The target was a DUF4365 domain-containing protein from Actinokineospora.

Target sequence: MVDHRRVVADRAINRVTSLFQESGHVVQRIDGHNDFGEDLYVSLNESRRPTGYTIAVQVKGGASYRSARGYRVRVRQHRDSWRKANAPVVCIVYDPTTDHLCWANASEQLRRTQHLRSIEVLRTDILNATSVDAFVQHMGQYIAAAREPAP

Starting minibinder: RARIRFFRYGGRNYFMVYDDGDYYFPFPLPSDPSDYRVYVFDQRDFILVIVRHRKTGVGYVFTFRRRR

In silico complex, binder last:
């Protein structure tokens, strides 16, 4: 039996994969039966050159939890894995009603708020062919800052 | 093709990436190698290794540029 939520989730993963690949990045999908919810690993390129950075991407299809400003992605069982990962975790929400992908740096939010229960994904943080380069720049800056000692 | 080798040194578990005679830095594992699932993706310009704990889901991602 085909679950419509699974169809939307698969469409979301396909949309994210296509976006990053067409923008010149390398996408690796982990087995769909992965116990811990990361769906994709994206190795980022800049001007067709490897940056050496890889991010983990959590993709949600449909309304994970619509809110006034966008979406919420529950942290729940992912807290330890997302907090302890040595690569940034990015949440991407696909909304089939708008056909938009929206993103948030989950690692950044968890570093700012230790008890955070949900990742806030803003409706205005759209990820598409025109914004993906800015996204890559942001993640590169985030990774570089995370490697520097705190003042 | 890239390979993973596990070893113990000083009572600690490590893994090392090995690619056609080249060695990449050994990395400590918090627990026994059997506790981890390893994914190796051999790309043209780099090797991506993902080491994920089977029970906790804590993952380590390593990107190695090829020396060739």
């Amino acid at each position: 039996m085909v679950d419509h939520r699974r169809v939307v989730a698969d469409r979301a993963i396909n949309r994210v994969t296509s976006l990053f690949q067409e923008s010149g990045h390398v996408v690796q999908r982990i087995d769909g039966h992965n116990d811990f919810g990361e769906d994709l690993y994206v190795s980022l390129n800049e001007s067709r050159r490897p940056t050496g950075y890889t991010i983990a991407v959590q993709v949600k299809g449909g309304a994970s939890y619509r809110s006034a400003r966008g979406y919420r992605v529950r942290v729940r069982q992912h807290r330890d894995s997302w907090r302890k990962a040595n690569a940034p975790v990015v949440c991407i929400v696909y909304d089939p009603t708008t056909d938009h992908l929206c993103w948030a740096n989950a690692s950044e939010q968890l570093r700012r708020t230790q008890h955070l229960r949900s990742i806030e994904v803003l409706r205005t943080d759209i990820l598409n062919a025109t914004s993906v380069d800015a996204f890559v720049q942001h993640m590169g800056q985030y990774i570089a800052a995370a490697r520097e000692p705190a003042p | 093709r890239a390979r993973i080798r596990f070893f113990r040194y000083g009572g600690r578990n490590y893994f090392m990436v090995y690619d056609d005679g080249d060695y990449y830095f050994p990395f400590p594992l918090p627990s026994d190698p059997s506790d981890y699932r390893v994914y190796v993706f051999d790309q043209r310009d780099f090797i991506l290794v993902i080491v994920r704990h089977r029970k906790t889901g804590v993952g380590y991602v390593f990107t190695f540029r090829r020396r060739r």

All structures and binding outcomes here were predicted by computer, not measured.

Round 1 introduced Q43Y and R52K, and computed binding went up. In a binder loop, Tyr43 kept glutamine's contact with the target's Val26 and added a hydrogen bond to Gln28. On strand 5, Lys52 formed a salt bridge with the target's Asp39, whereas arginine had paired with Glu38. Either change could have helped, and this design became the template for further mutations.

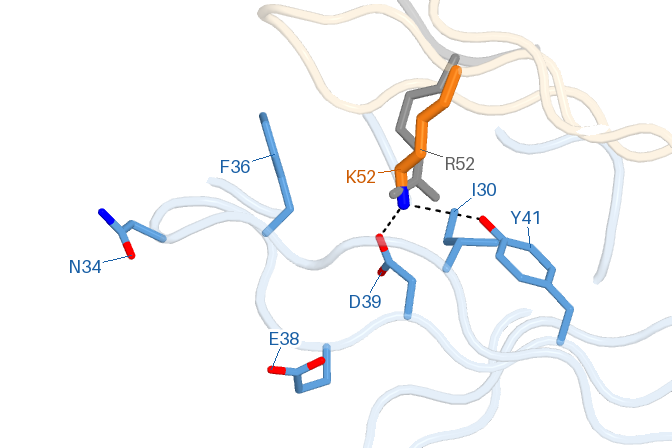
R52K near the target's Glu38 and Asp39, with the old side chain gray, the new one orange and target residues blue. Throughout, dashed lines are the polar contacts of just the one model drawn; a bond that most other predictions lack is treated as absent in the text.

Round 2 tried F41Q, V58Y and R65H, and computed binding fell sharply, with no reliable placement of the binder. In the template, Phe41 on strand 4 lay against the target's Gln28 and Ile30. On strand 6, Val58 met the target's Ser81 and Lys84, and Arg65 met Pro50 and Gly52. Losing the phenyl ring's hydrophobic contact was one plausible cause.

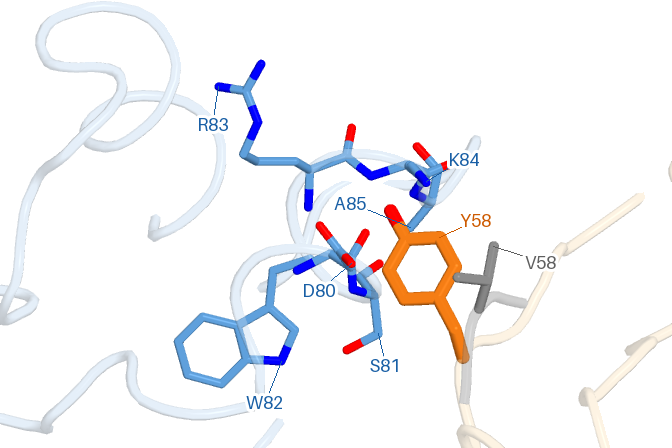
V58Y overlaid on the earlier pose, near the target's Ser81 and Lys84.

With Y43F and F62Y in round 3, computed binding held steady, so the template stayed. Phe43 touched the target's Val26 and Gln28 without the hydrogen bond, suggesting that the hydroxyl was dispensable. Binder residue 62 only grazed the target's Asn86 with either ring.

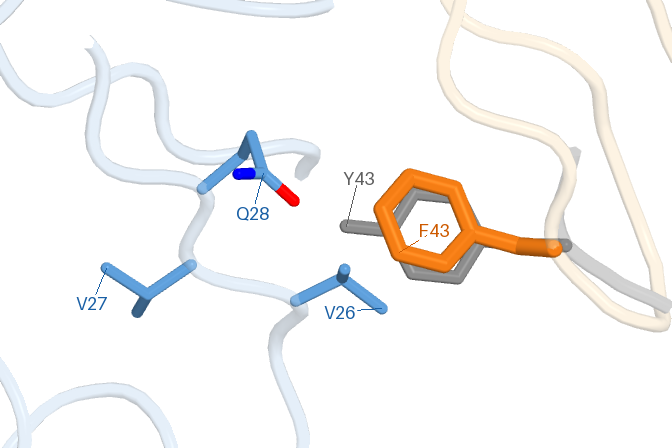
Y43F beside the target's Val26 and Gln28.

Round 4 paired L48F with Y60F, and computed binding dropped steeply. Leu48 on strand 5 had rested against the target's Gln28 and Thr54, but phenylalanine met Ser43 instead. The binder's Tyr43 also lost its hydrogen bond, and Phe46 lost the target's Val26. Since Phe60 still touched the target's Asn86, the likelier problem was a bulky ring at 48 unsettling its neighbors.

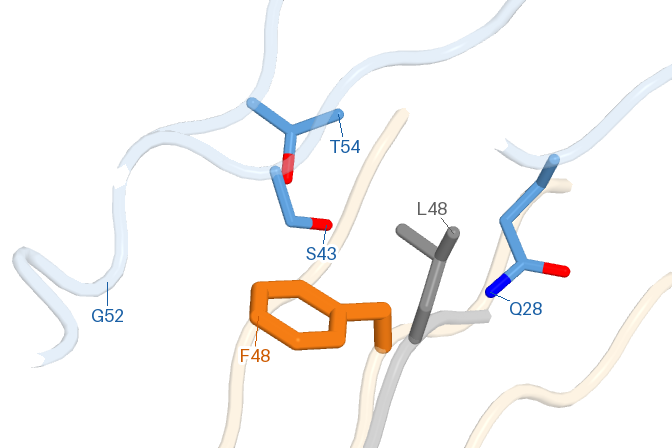
L48F among the target's Gln28, Ser43 and Thr54.

F41K and L48M, in round 5, sent computed binding far down and left the binding mode uncertain. Both original residues had leaned on the target's Gln28. Lysine brought a charge near the target's hydrophobic Ile30, and methionine lacked leucine's branched shape, so either could have loosened this patch.

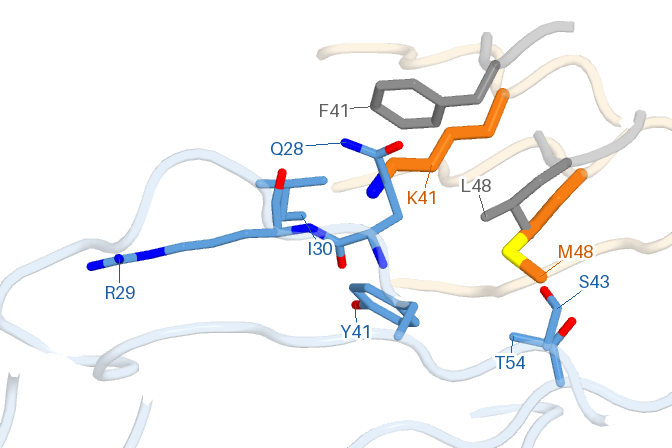
L48M and F41K overlaid on the earlier pose, around the target's Gln28, Ile30 and Thr54.

Round 6 tested Y39W and Y60Q, leaving computed binding about level and the template in place. On strand 4, Trp39 covered the target's Ile30 as tyrosine had. Gln60 stayed against the target's Asn86 and added a hydrogen bond to it, so a ring seemed unnecessary there.

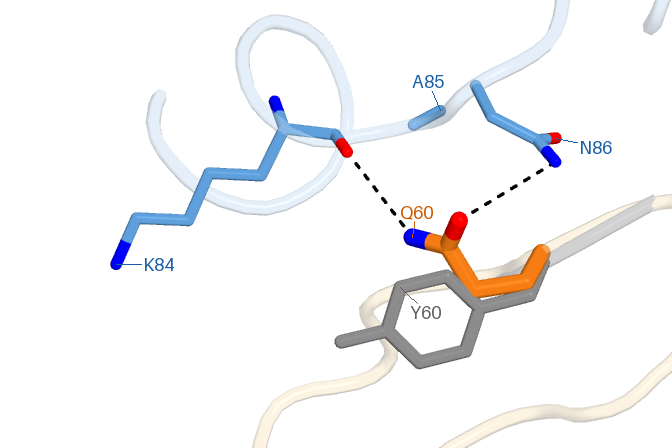
Y60Q beside the target's Asn86.

Round 7 combined R37Y, Y39A and L48K, and computed binding plunged, with no dependable complex predicted. Arg37 had touched the target's His33. Alanine removed the ring that covered the target's Ile30, while lysine put a charge where leucine had fitted against Gln28 and Thr54. Both were plausible liabilities.

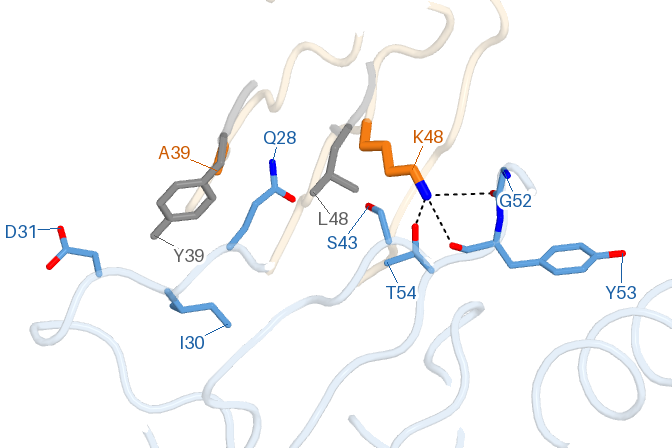
L48K and Y39A near the target's Gln28, Ile30 and Thr54.

After Y43T and F46V in round 8, computed binding went down. Thr43 still reached the target's Val26 but made no hydrogen bond to Gln28. Phe46 on strand 5 had spanned the target's Val26, Ser43 and Pro50, whereas valine kept only Pro50. The smaller side chains probably left this surface poorly covered.

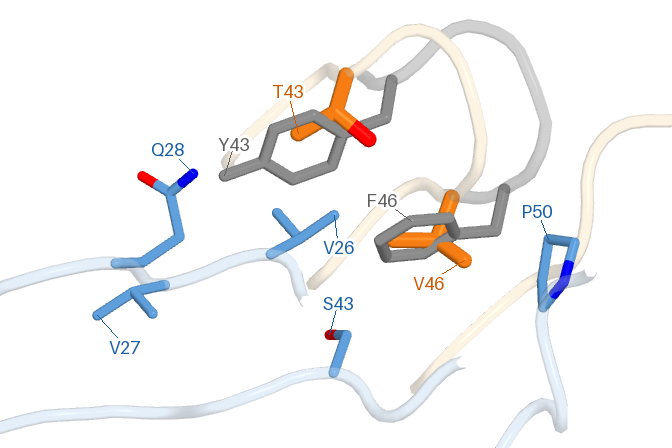
F46V and Y43T near the target's Val26, Ser43 and Pro50.

Round 9 brought Y39W, D45Y and Y60R, and computed binding was essentially unchanged, so none was kept. Trp39 again lay on the target's Ile30, and Arg60 maintained contact with Asn86. In the binder loop, Tyr45 only brushed the target's Pro50, which aspartate had contacted more fully. These positions appeared to allow some variety.

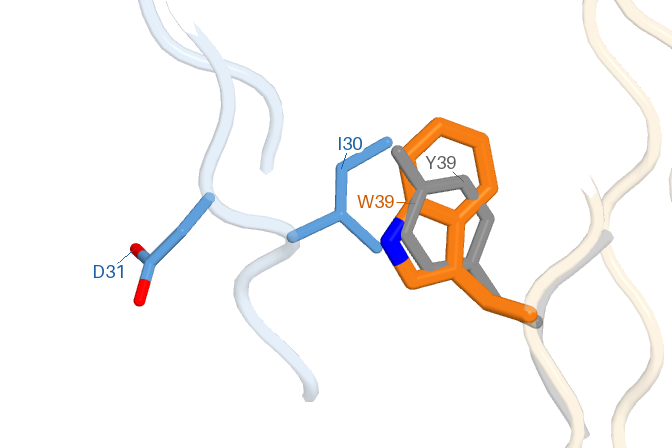
Y39W beside the target's Ile30 and Asp31.

Y39R and D45L followed in round 10, where computed binding went down heavily and the binder could not be placed with confidence. Leucine was a reasonable chemical match for the target's Pro50, which Asp45 had touched. Suspicion fell more on arginine, which replaced an aromatic face over the target's Ile30 with a flexible, charged chain.

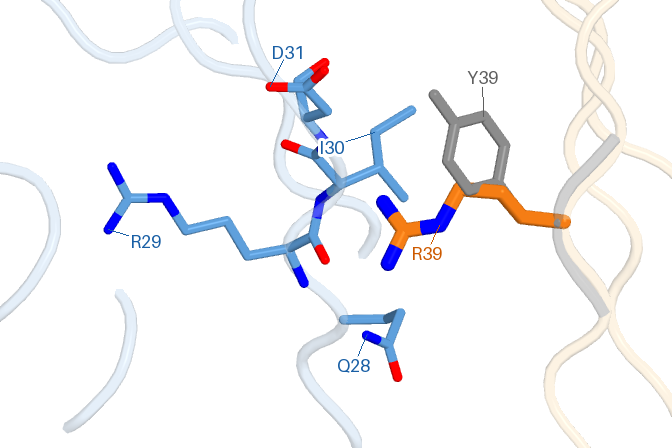
Y39R overlaid on the earlier pose, near the target's Ile30.

In round 11, F41M and F62S caused a large fall in computed binding, and no trustworthy pose emerged. Methionine was hydrophobic but offered no flat ring to the target's Gln28 and Ile30. Phe62 had hardly reached the target's Asn86, though replacing it with serine might have weakened the binder's own fold.

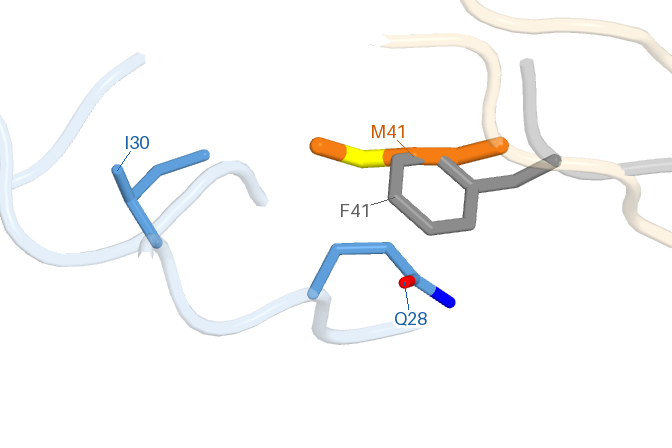
F41M beside the target's Gln28 and Ile30.

Round 12 made D45L and G59F, and computed binding rose. Leu45 kept aspartate's contact with the target's Pro50. On strand 6, Gly59 had only skimmed the target's Ala85 and Asn86, while phenylalanine reached into a pocket lined by Tyr41, Ala56, Ala85 and Val89. Filling that hydrophobic space was the likely gain, although it was not tested alone. Both mutations entered the template.

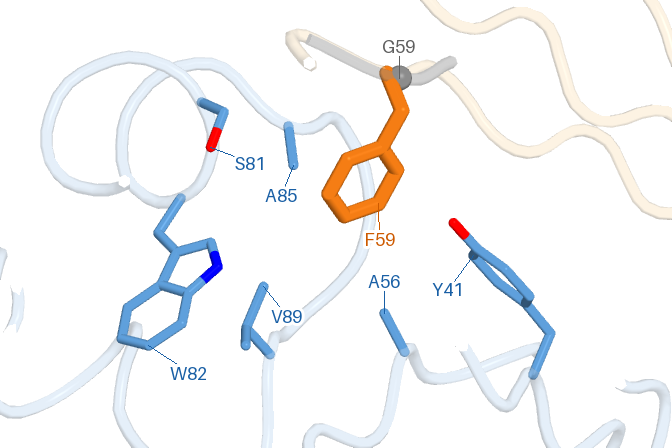
G59F among the target's Tyr41, Ala56, Ala85 and Val89.

Round 13 added V51F, V58E and R65L, and computed binding went up. Glu58 preserved valine's contacts with the target's Ser81 and Lys84 and formed a salt bridge to that helix lysine. Leu65 met the target's Pro50 and Gly52 as arginine had, but without a charge. Binder residue 51 had no lasting target contact before or after. The salt bridge offered the most visible explanation, and all three were carried forward.

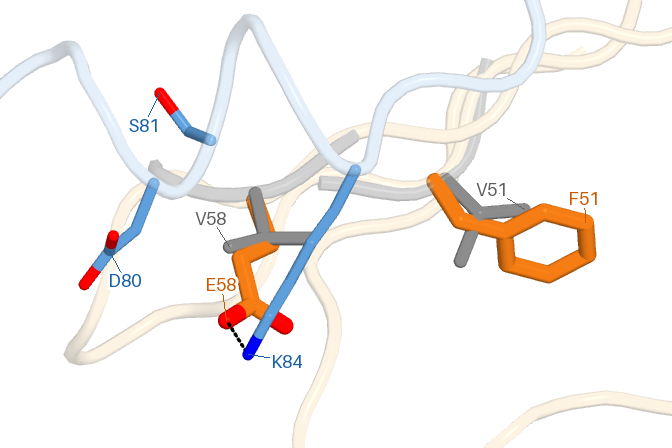
V58E and V51F, with the target's Asp80, Ser81 and Lys84.

With F41H and L65E in round 14, computed binding collapsed and the pose became unreliable. Histidine offered the target's Gln28 and Ile30 a smaller, more polar ring. Glutamate put a negative charge where leucine had met the target's Pro50 and Gly52, neither of which could balance it. Either mismatch could have been responsible.

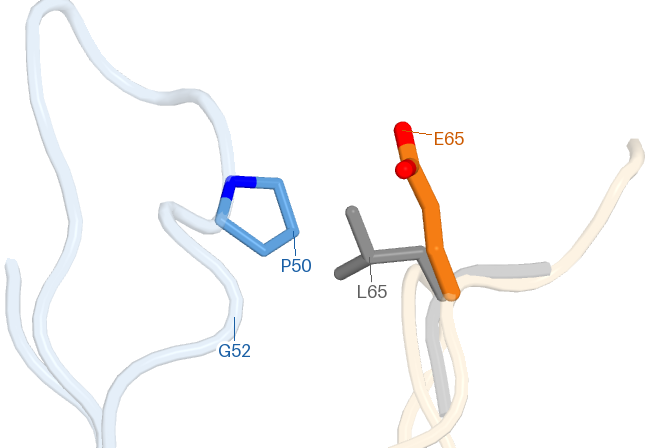
L65E overlaid on the earlier pose, by the target's Pro50 and Gly52.

Round 15 tried Y9R and F64I, which left computed binding much the same and were not retained. These binder positions, on strands 1 and 6, made no consistent target contact with either the old or new side chains.

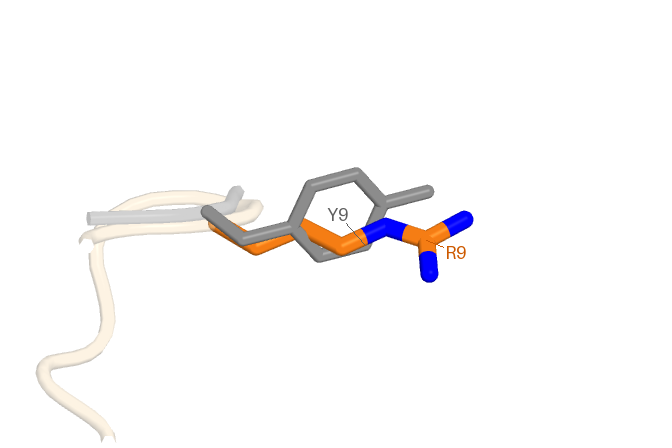
Y9R, with no target residue near enough to show.

L45M and F59H, in round 16, lowered computed binding. Met45 touched the target's Pro50 just as leucine had. His59 hydrogen-bonded to the target's Tyr41 and kept Ala85 but lost Ala56 and Val89, and the binder's Glu58 lost its salt bridge. The new polar bond apparently did not make up for a less completely filled pocket.

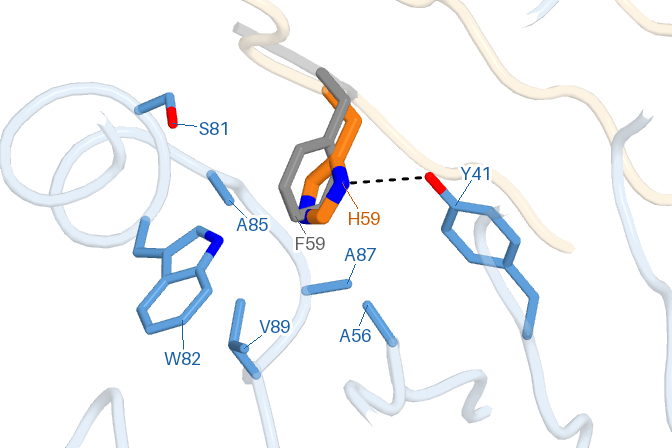
F59H among the target's Tyr41, Ala56, Ala85 and Val89.

Round 17 tested F41L and E58H, and computed binding went down by a wide margin. Leu41 still met the target's Gln28 but no longer Ile30. His58 stayed against the target's Ser81 and Lys84, trading the salt bridge for a hydrogen bond to Asp80. Both losses may have counted, though the first fitted a pattern, since every design lacking the binder's Phe41 had fared much worse.

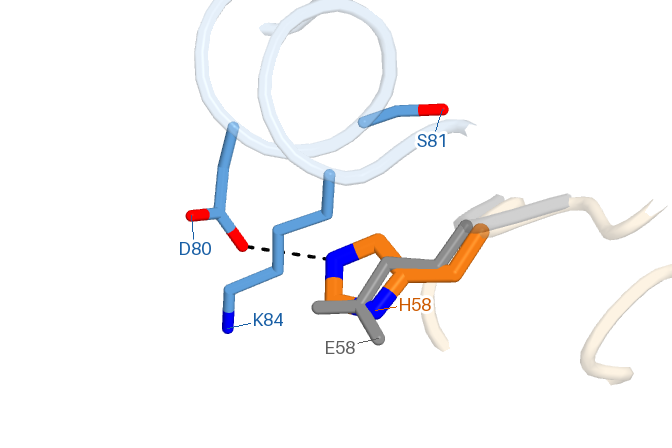
E58H near the target's Asp80, Ser81 and Lys84.

Round 18 combined K52L, E58V and F59R, and computed binding declined. Leu52 and Val58 gave up the salt bridges to the target's Asp39 and Lys84, respectively. Arg59 paired with the target's Asp39, hydrogen-bonded to Tyr41 and made a backbone bond with Asn86, but lost Ala56, Ala85 and Val89. The added polar contacts seemed insufficient to cover these losses.

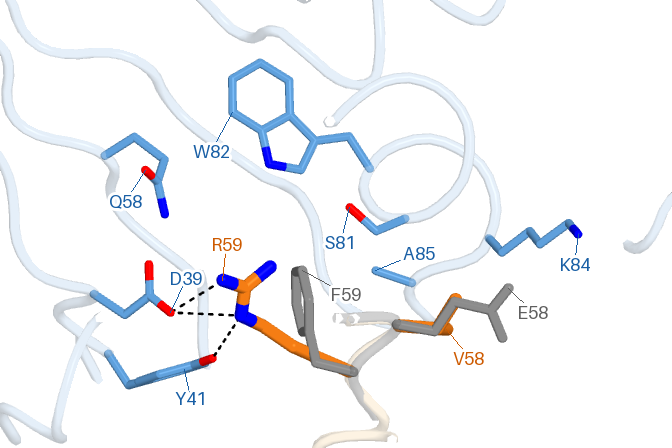
F59R and E58V near the target's Asp39, Tyr41 and Lys84.

F46M and V61N, in round 19, drove computed binding far down, with no convincing docked arrangement. Val61 on strand 6 had nestled against the target's Tyr41, Thr54 and Ala87, with a backbone hydrogen bond to Asn86. Asparagine, polar and less suited to strands, may have disturbed both interactions. Methionine also removed the ring spanning the target's Val26, Ser43 and Pro50.

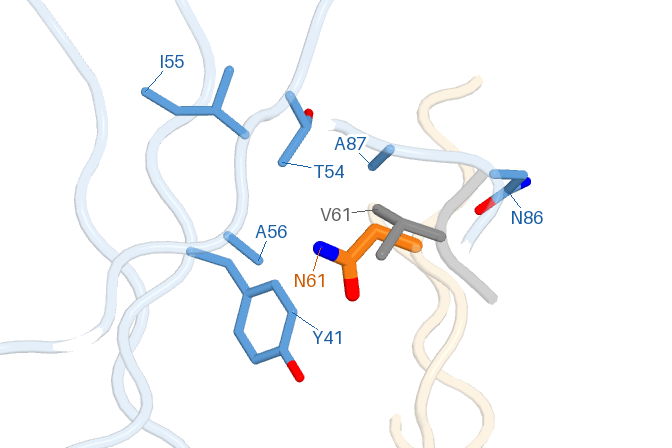
V61N overlaid on the earlier pose, near the target's Tyr41, Thr54, Asn86 and Ala87.

The best design was the round 13 template, carrying Q43Y, D45L, V51F, R52K, V58E, G59F and R65L. Its computed binding was far above that of the starting design, and its interface was confidently predicted.

Final sequence: RARIRFFRYGGRNYFMVYDDGDYYFPFPLPSDPSDYRVYVFDYRLFILVIFKHRKTGEFYVFTFLRRR

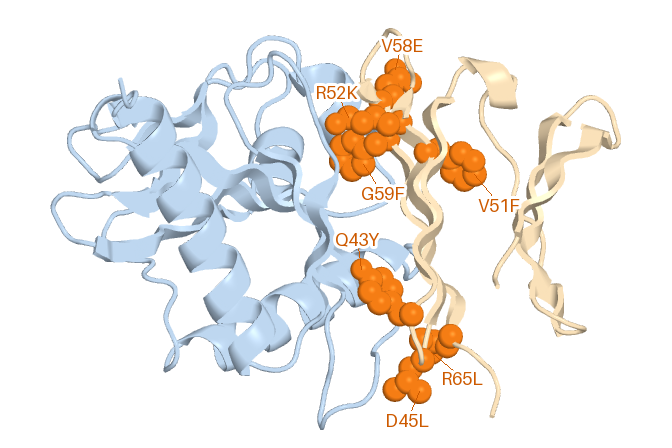
The final complex, with the target pale blue, the binder pale orange and the side chains changed from the start as orange spheres.

Overall, the predictions favored hydrophobic side chains on binder strands 4 to 6 covering the target's sheet, though mutations always came in groups and individual roles were inferred. The strongest patterns were Phe41 over the target's Gln28 and Ile30, and Leu48 against its Gln28 and Thr54. Aromatic rings suited binder position 39 over the target's Ile30, and positions 43 and 46 around its Val26. Phe59 in the target's pocket by Ala56 and Val89, and Val61 against its Tyr41 and Ala87, extended this nonpolar surface.

Charges were favored where they had partners, with Glu58 facing the target's Lys84 and Lys52 facing its Asp39. Leucine suited binder positions 45 and 65 by the target's Pro50, while position 60 accepted varied side chains. The predictions argued against any tested replacement of the binder's Phe41 or Leu48, against giving up the rings at 39, 43 or 46, and against polar residues at 59 or 61, even where histidine or arginine at 59 made new hydrogen bonds.